# Side-chain swaps in a nanobody against a C39 family peptidase

An arginine projects from a helix of the target, a Peptidase C39 family protein from *Budvicia aquatica*, with a loop and a leucine-bearing sheet nearby. All structures and binding outcomes here are computational estimates, not measurements.

Target sequence, possibly a single domain: MALRYKPPPSTCGPASLATILARYGSTETEADIAVQAYSSSRGTENWYLARYAQRLGYQYHFLTETDIAKVPTPSIIGVNVNRLNRAGNPSRAGHFITLLDSRDGYHLIADSLSGLHRLTAEEFEQKYRYRGFVLHIMKAEG

Starting nanobody: DVQLQASGGGSVQAGGSLRLSCVASQNVENFVFWGWYRQVPGSQRERVALIEFDRIDYAGSVEGRFTISRDNAKNSIYLQMNNLKPEDSAVYYCRALLVKSYWGQGTQVTVSS

Computed backbone of the complex, before any changes:
């Protein structure tokens, strides 16, 4: 069954960041971040997400890491969702999701389109094509 | 759309206890986290406690005195607050996060010396 979504426009970046910041105790919402990171119907630039997180007092690192098990957590990661469009072709749309934790053979994923998932490596590969992009967000030392 | 209803606030003497409740209007099993925050007038809301999947985390100022819990069958979370102090006085808000943040309307807790 193909997933049918009527999501808010192109806010997966802000939603992913809001998830991380909420873990750190922030009250920032996806909507707040979308405004401050200059989100549009076409998406949100990852530099604007990182810059806004920095303005709020968080640290960030961009990195490329092809082995998801080595990705520091929590991070925003870039994926494509493994689904077919109406014509039967793979979806080409990029998507940001949150990698909240990786341990004990599982990845804990928050996805603005489908919710919270606890996936084995195999289940993750079935649901997503991981692209290697990572935006790691850290709480400043206090 | 999700509505959160917070309750259980009130006035109590220092050293007393209160139990806050937050009920969601729909099934909450897929939420990324649930939490309690508090706010004193003129300040930002601050995190008190959260449940993130199977992980629980507390603000240092309440650890050992407050206990967060969840009842999925009732779509509810609770905050048991023991050994209350005057500095715990605030409006307490529950929050649930999936894609959007949903906030309860707040419940006032007042602790007298």
């Amino acid at each position: 069954m193909a997933l049918r979504y009527k999501p808010p426009p192109s806010t997966c970046g802000p939603a992913s960041l809001a998830t991380i910041l909420a873990r750190y105790g922030s009250t920032e919402t996806e909507a707040d971040i979308a405004v401050q990171a200059y989100s549009s119907s076409r998406g949100t630039e990852n530099w604007y997400l990182a810059r806004y997180a920095q303005r709020l007092g968080y640290q960030y690192h961009f990195l490329t890491e092809t082995d998801i098990a080595k990705v520091p957590t929590p991070s925003i990661i870039g994926v494509n969702v493994n689904r077919l469009n109406r014509a039967g072709n793979p979806s080409r749309a990029g998507h940001f999701i949150t990698l909240l934790d990786s341990r004990d053979g599982y990845h804990l994923i928050a996805d603005s389109l489908s919710g919270l998932h606890r996936l084995t490596a195999e289940e993750f590969e079935q649901k997503y094509r991981y692209r290697g992009f990572v935006l790691h967000i850290m709480k400043a030392e206090g | 759309d999700v509505q959160l209803q917070a309750s259980g606030g009130g006035s109590v003497q220092a050293g007393g206890s209160l139990r806050l409740s937050c009920v969601a209007s729909q099934n909450v099993e897929n939420f990324v986290f649930w939490g309690w925050y508090r706010q004193v007038p003129g300040s930002q809301r601050e995190r008190v406690a959260l449940i993130e999947f199977d992980r629980i985390d507390y603000a240092g100022s309440v650890e050992g005195r407050f206990t967060i819990s969840r009842d999925n069958a009732k779509n509810s979370i609770y905050l048991q607050m023991n050994n209350l102090k005057p500095e715990d006085s605030a409006v307490y808000y529950c929050r649930a996060l999936l894609v959007k943040s949903y906030w309860g309307q707040g419940t006032q807790v007042t602790v007298s010396s």

Numbering is sequential along each chain, rather than by an antibody scheme. Swaps are always in the binder, and target residues are labelled as such. Each candidate is built from and compared with the reference, the best design so far.

## CDR1 and CDR3 across the helix and sheet

In a word, the prediction for F31T, R95K and L97M is worse. In the reference, R95 of CDR3 hydrogen-bonds to the backbone of target S26 and E28, L97 rests against target T19, and F31 of CDR1 grazes target L116. The candidate has no reliable pose. Lysine may not reproduce arginine's hydrogen bonds, but the swaps cannot be separated.

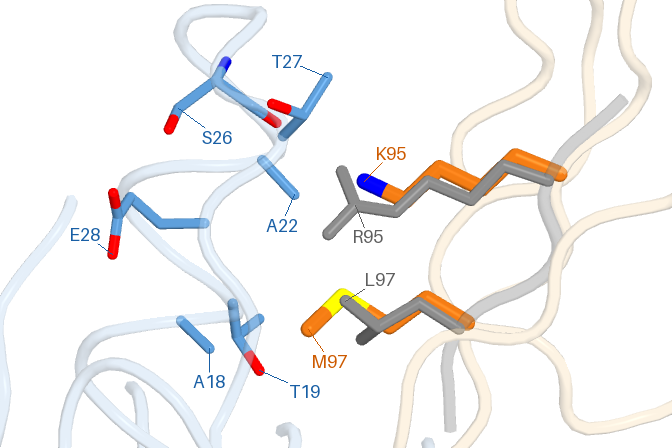
R95K and L97M near target T19, S26 and E28, with old side chains gray, new ones orange and target residues blue. Only one of the repeated predictions is pictured each time, with dashes for its possible hydrogen bonds; a bond that most other predictions lack is treated as absent in the text.

With V32L, D57E and L97Y, interaction with the target is predicted to be favoured. V32 lies against target A110 and L116, whereas the longer L32 reaches target L100, L108 and L116. Y97 keeps the contact with target T19, adds hydrogen bonds to its side chain and backbone, and meets target A22. Position 57 makes no lasting contact either way. The pose shifts, pairing binder D54 with target R103 and breaking R95's bond to target E28. Fuller hydrophobic packing and the tyrosine hydroxyl plausibly explain the gain, and this becomes the reference.

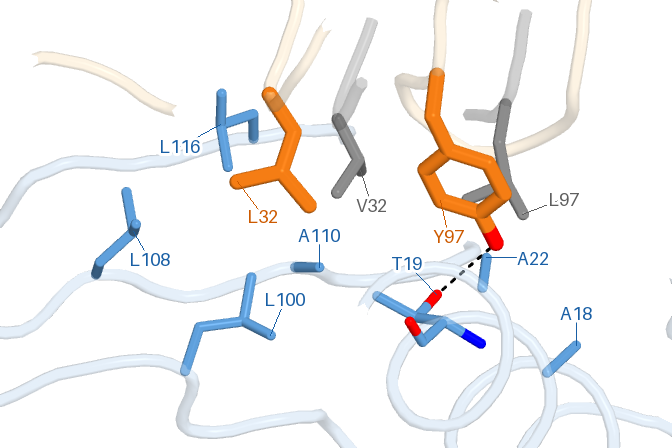
V32L and L97Y with target T19, A22, L100, L108 and L116.

## CDR2 and the helical arginine

The binder bearing L50E, E52D, R55D and V99S is predicted to fall far short of the reference. In CDR2, E52 forms a salt bridge with target R23, while L50 and R55 lie near that arginine; V99 brushes target D111. Extra acid might seem suitable here, yet no dependable pose emerges. Aspartate may be too short for the bridge, or clustered carboxylates may repel one another.

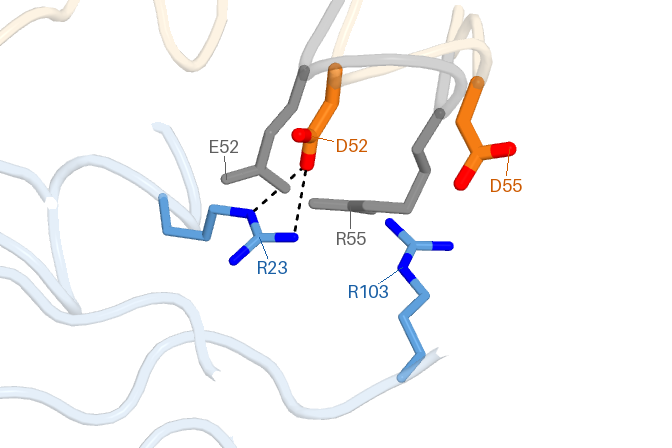
E52D and R55D with target R23 and R103.

For L32N, F53V, R55Y and Y97E, the computed verdict is much worse. Polar asparagine replaces L32 among the target's leucines, and glutamate replaces the ring against target T19 and A22. Valine shortens F53, which touches target L108, and tyrosine removes a positive charge near target R23. The model cannot place this binder convincingly, perhaps because both hydrophobic patches are disturbed.

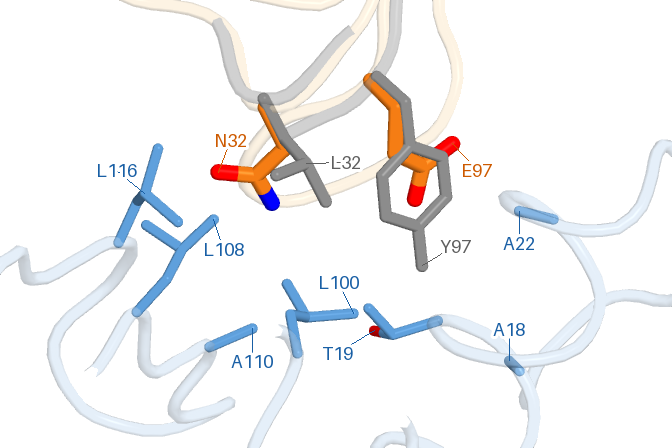
L32N and Y97E, laid onto the earlier pose, with target T19, A22, L100, L108 and L116.

## The leucine patch and its surroundings

Under L32Y and R95L, predicted binding is about unchanged. Y32 exchanges target L100 and L108 for G115, keeping L116. L95 loses the hydrogen bond to target S26 and only skims target A22. The shifted pose breaks the D54 salt bridge, but framework Y37 and R45 gain hydrogen bonds to target R23 and K139, respectively, which may compensate. The reference stands.

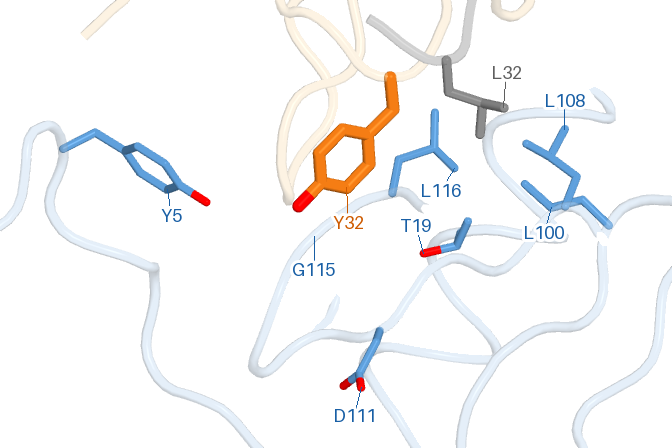
L32Y with target L100, L108, G115 and L116.

The binder carrying L32Y, D54G and R95T is expected to perform far below the reference. It has no credible pose and lacks the side chains that bond to target R103 and S26. The preceding candidate tolerates Y32 and the loss of both bonds, so suspicion falls on glycine's flexibility, threonine at 95, or the combination.

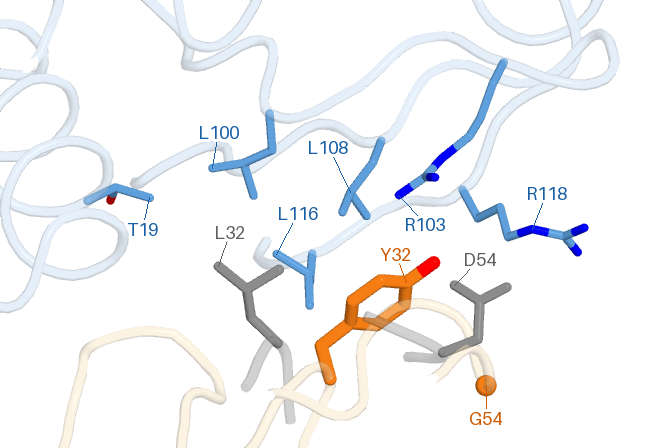
L32Y and D54G with target L100, R103, L108 and L116.

F31L, L32R and E52Q together earn a prediction of much worse. F31's light touch on target L116 suggests a minor role. However, R32 brings a charge to the position facing the leucines, and neutral Q52 cannot form a salt bridge with target R23. Either could explain why no trustworthy pose is found.

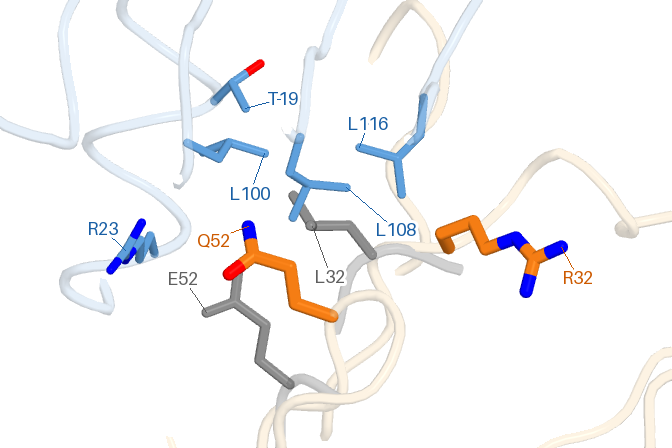
L32R and E52Q with target R23, L100, L108 and L116.

## The helix face and the sheet edge

With D54T and Y97M, modelled interaction is strongly disfavoured. Threonine removes the charge paired with target R103, and methionine lacks the hydroxyl that bonds to target T19. The pose is unresolved. Since the R103 bridge is lost elsewhere without evident cost, the tyrosine is the likelier cause.

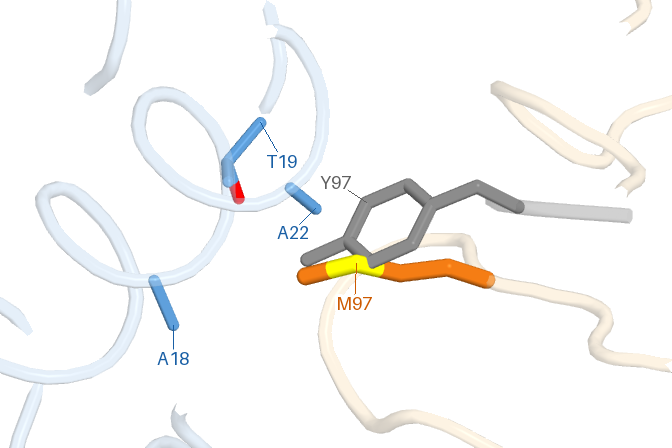
Y97M with target A18, T19 and A22.

The binder bearing F53L and Y97L is predicted to trail the reference by a wide margin. L53 keeps target L108 and adds L116. L97 still touches target T19 but gives up the hydrogen bonds and the contact with target A22, and the D54 bridge also disappears. This again suggests that hydrophobic bulk alone does not replace Y97.

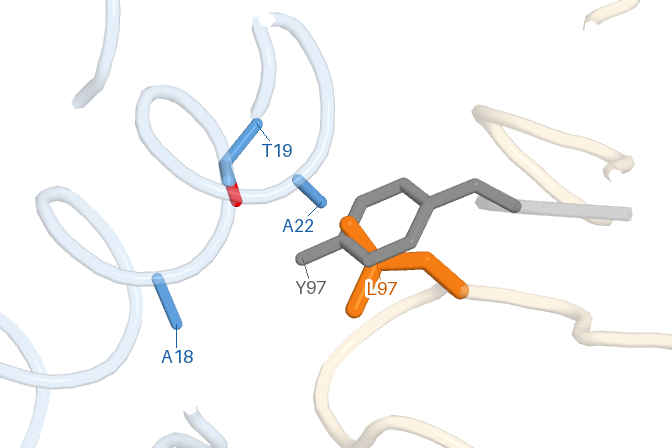
Y97L with target A18, T19 and A22.

The one-word forecast for F53K and I56T is better. F53's contact with target L108 gives way to a lysine near target R118, a like charge, while position 56 stays off the target. These contacts do not explain the gain. Both swaps pass into the reference.

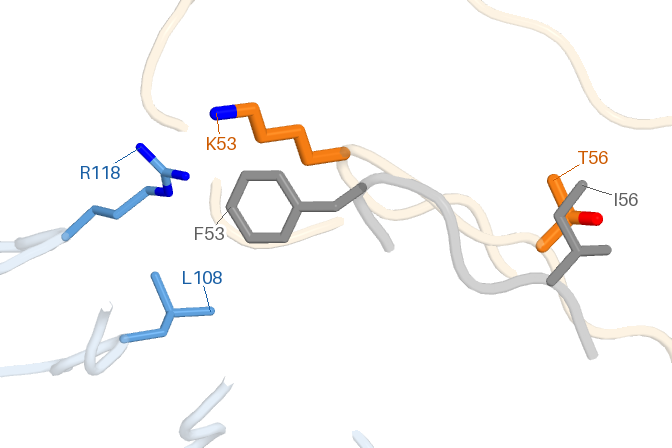
F53K and I56T with target L108 and R118.

## Contacts spanning the three CDRs

Under L32I, E52Y, L98E and Y102I, binding is predicted to be heavily disfavoured. I32 keeps target L116 but loses L100. Y52 hydrogen-bonds to target R23 and lies against it and target L108, at the cost of the salt bridge. E98 abandons L98's contact with target L116, and position 102 remains uninvolved. The pose shifts, and the new contacts apparently fail to offset the lost ion pair and leucine packing.

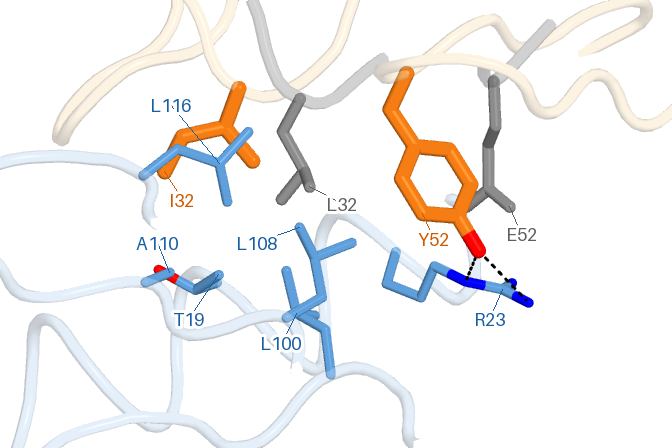
L32I and E52Y with target R23, L100, L108 and L116.

The binder with E29N, W34M, L98T and V99I is predicted to outperform the reference. V99 only brushes target D111 and G115, whereas the larger I99 settles against target S112 and G115. T98 gives up target L116, and positions 29 and 34 make no persistent contact before or after. The closer fit at 99 is a plausible but unisolated cause. All four swaps are carried forward.

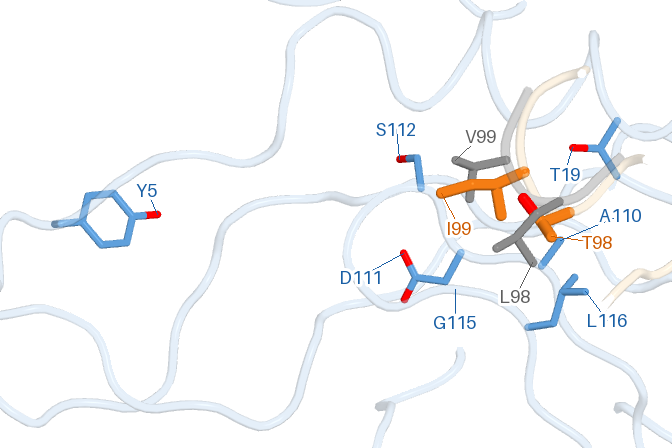
V99I and L98T with target D111, S112, G115 and L116.

Summed up, F33R with E52Y is computed to be far worse. F33 normally covers target A22 and R23, and E52 neutralises that arginine. The swaps add a positive charge while removing the negative one, so repulsion may explain the absence of a convincing pose.

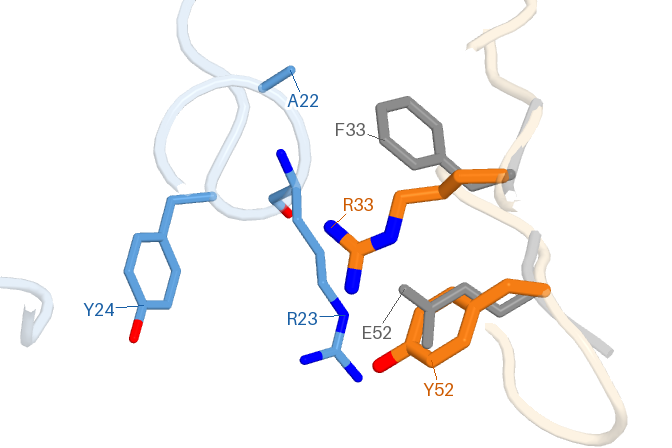
F33R and E52Y, laid onto the earlier pose, with target A22, R23 and Y24.

With L32I, Y97E and T98I, association is expected to be sharply disfavoured. No reliable pose is obtained. T98 has no stable contact to lose, which points to the other swaps: β-branched isoleucine may fit target L100 and L116 poorly, and glutamate cannot supply a ring against target T19 and A22.

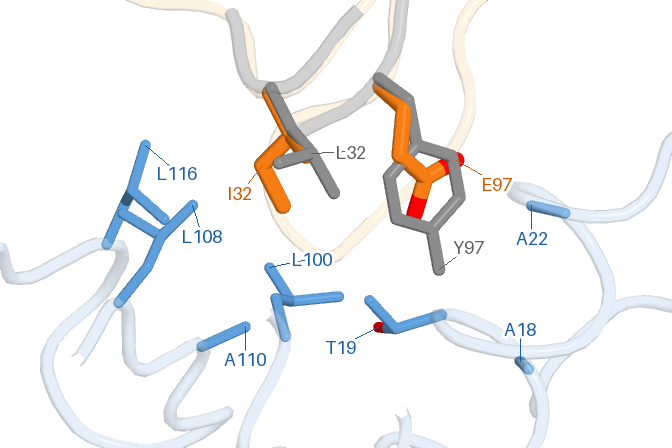
L32I and Y97E with target T19, A22, L100 and L116.

## The rim and the arginine's neighbours

The binder bearing N29D, N30D and K100H is predicted to perform like the reference, which is retained. Positions 29 and 100 stay clear of the target, and D30 grazes target L116 just as N30 does. Charge changes at this rim appear to matter little.

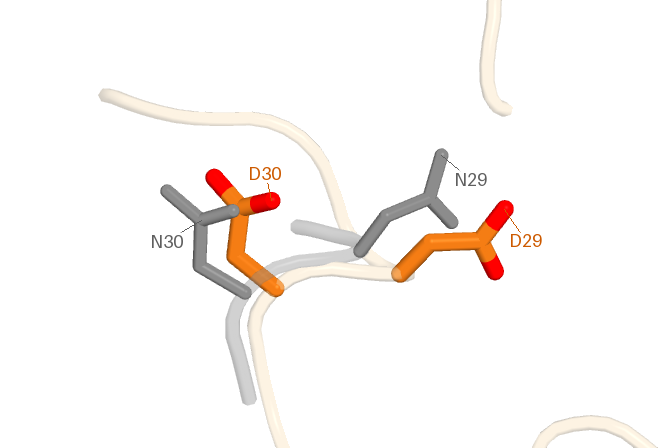
N30D and N29D, with no target residue close enough to be drawn.

For F33V and L50F, the prediction comes down to worse. V33 keeps target R23 but loses A22, while F50 presses against R23 more fully than L50. Elsewhere, I99 gains target A110, but L32 leaves target L116 and framework R47 loses its hydrogen bond to the target R23 backbone. A ring at 50 seems not to substitute for one at 33.

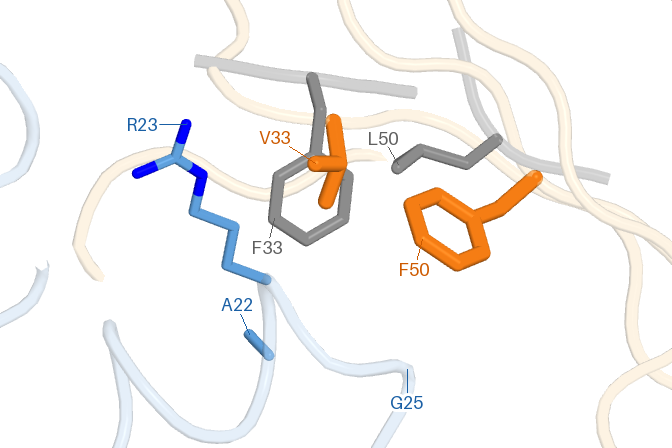
F33V and L50F with target A22, R23 and G25.

## What the target asks of a binder

The best design combines E29N, V32L, W34M, F53K, I56T, D57E, L97Y, L98T and V99I. It has a confidently modelled interface and is predicted to bind far better than the start.

Final sequence: DVQLQASGGGSVQAGGSLRLSCVASQNVNNFLFMGWYRQVPGSQRERVALIEKDRTEYAGSVEGRFTISRDNAKNSIYLQMNNLKPEDSAVYYCRAYTIKSYWGQGTQVTVSS

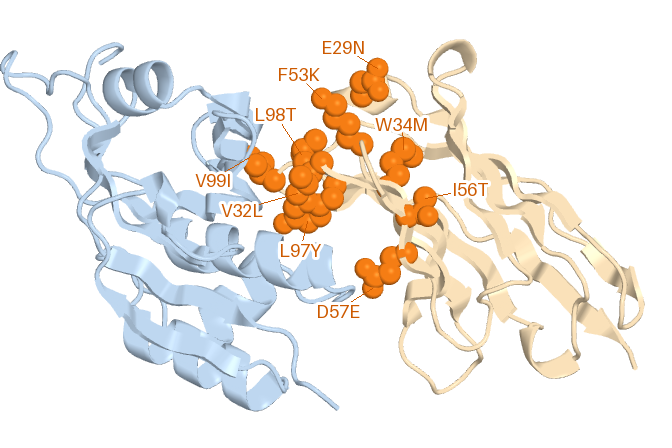
The final complex, with the target pale blue, the binder pale orange and side chains that differ from the start as orange spheres.

The predictions favour a hydrogen-bonding aromatic, Y97, against target T19 and A22, and an acid, E52, paired with target R23 beside the ring of F33. The target's L100 and L116 suit leucine at 32, with tyrosine tolerated in one combination, and its S112 and G115 suit isoleucine at 99. Binder Y37, R47, R95 and W103 hold the target stretch from R23 to T27, although R95 can give way to leucine alongside Y32.

Because swaps come in groups, these assignments remain inferences. The predictions argue against replacing Y97 or E52, removing the ring at 33, crowding acids around target R23, or placing asparagine, arginine or isoleucine at 32.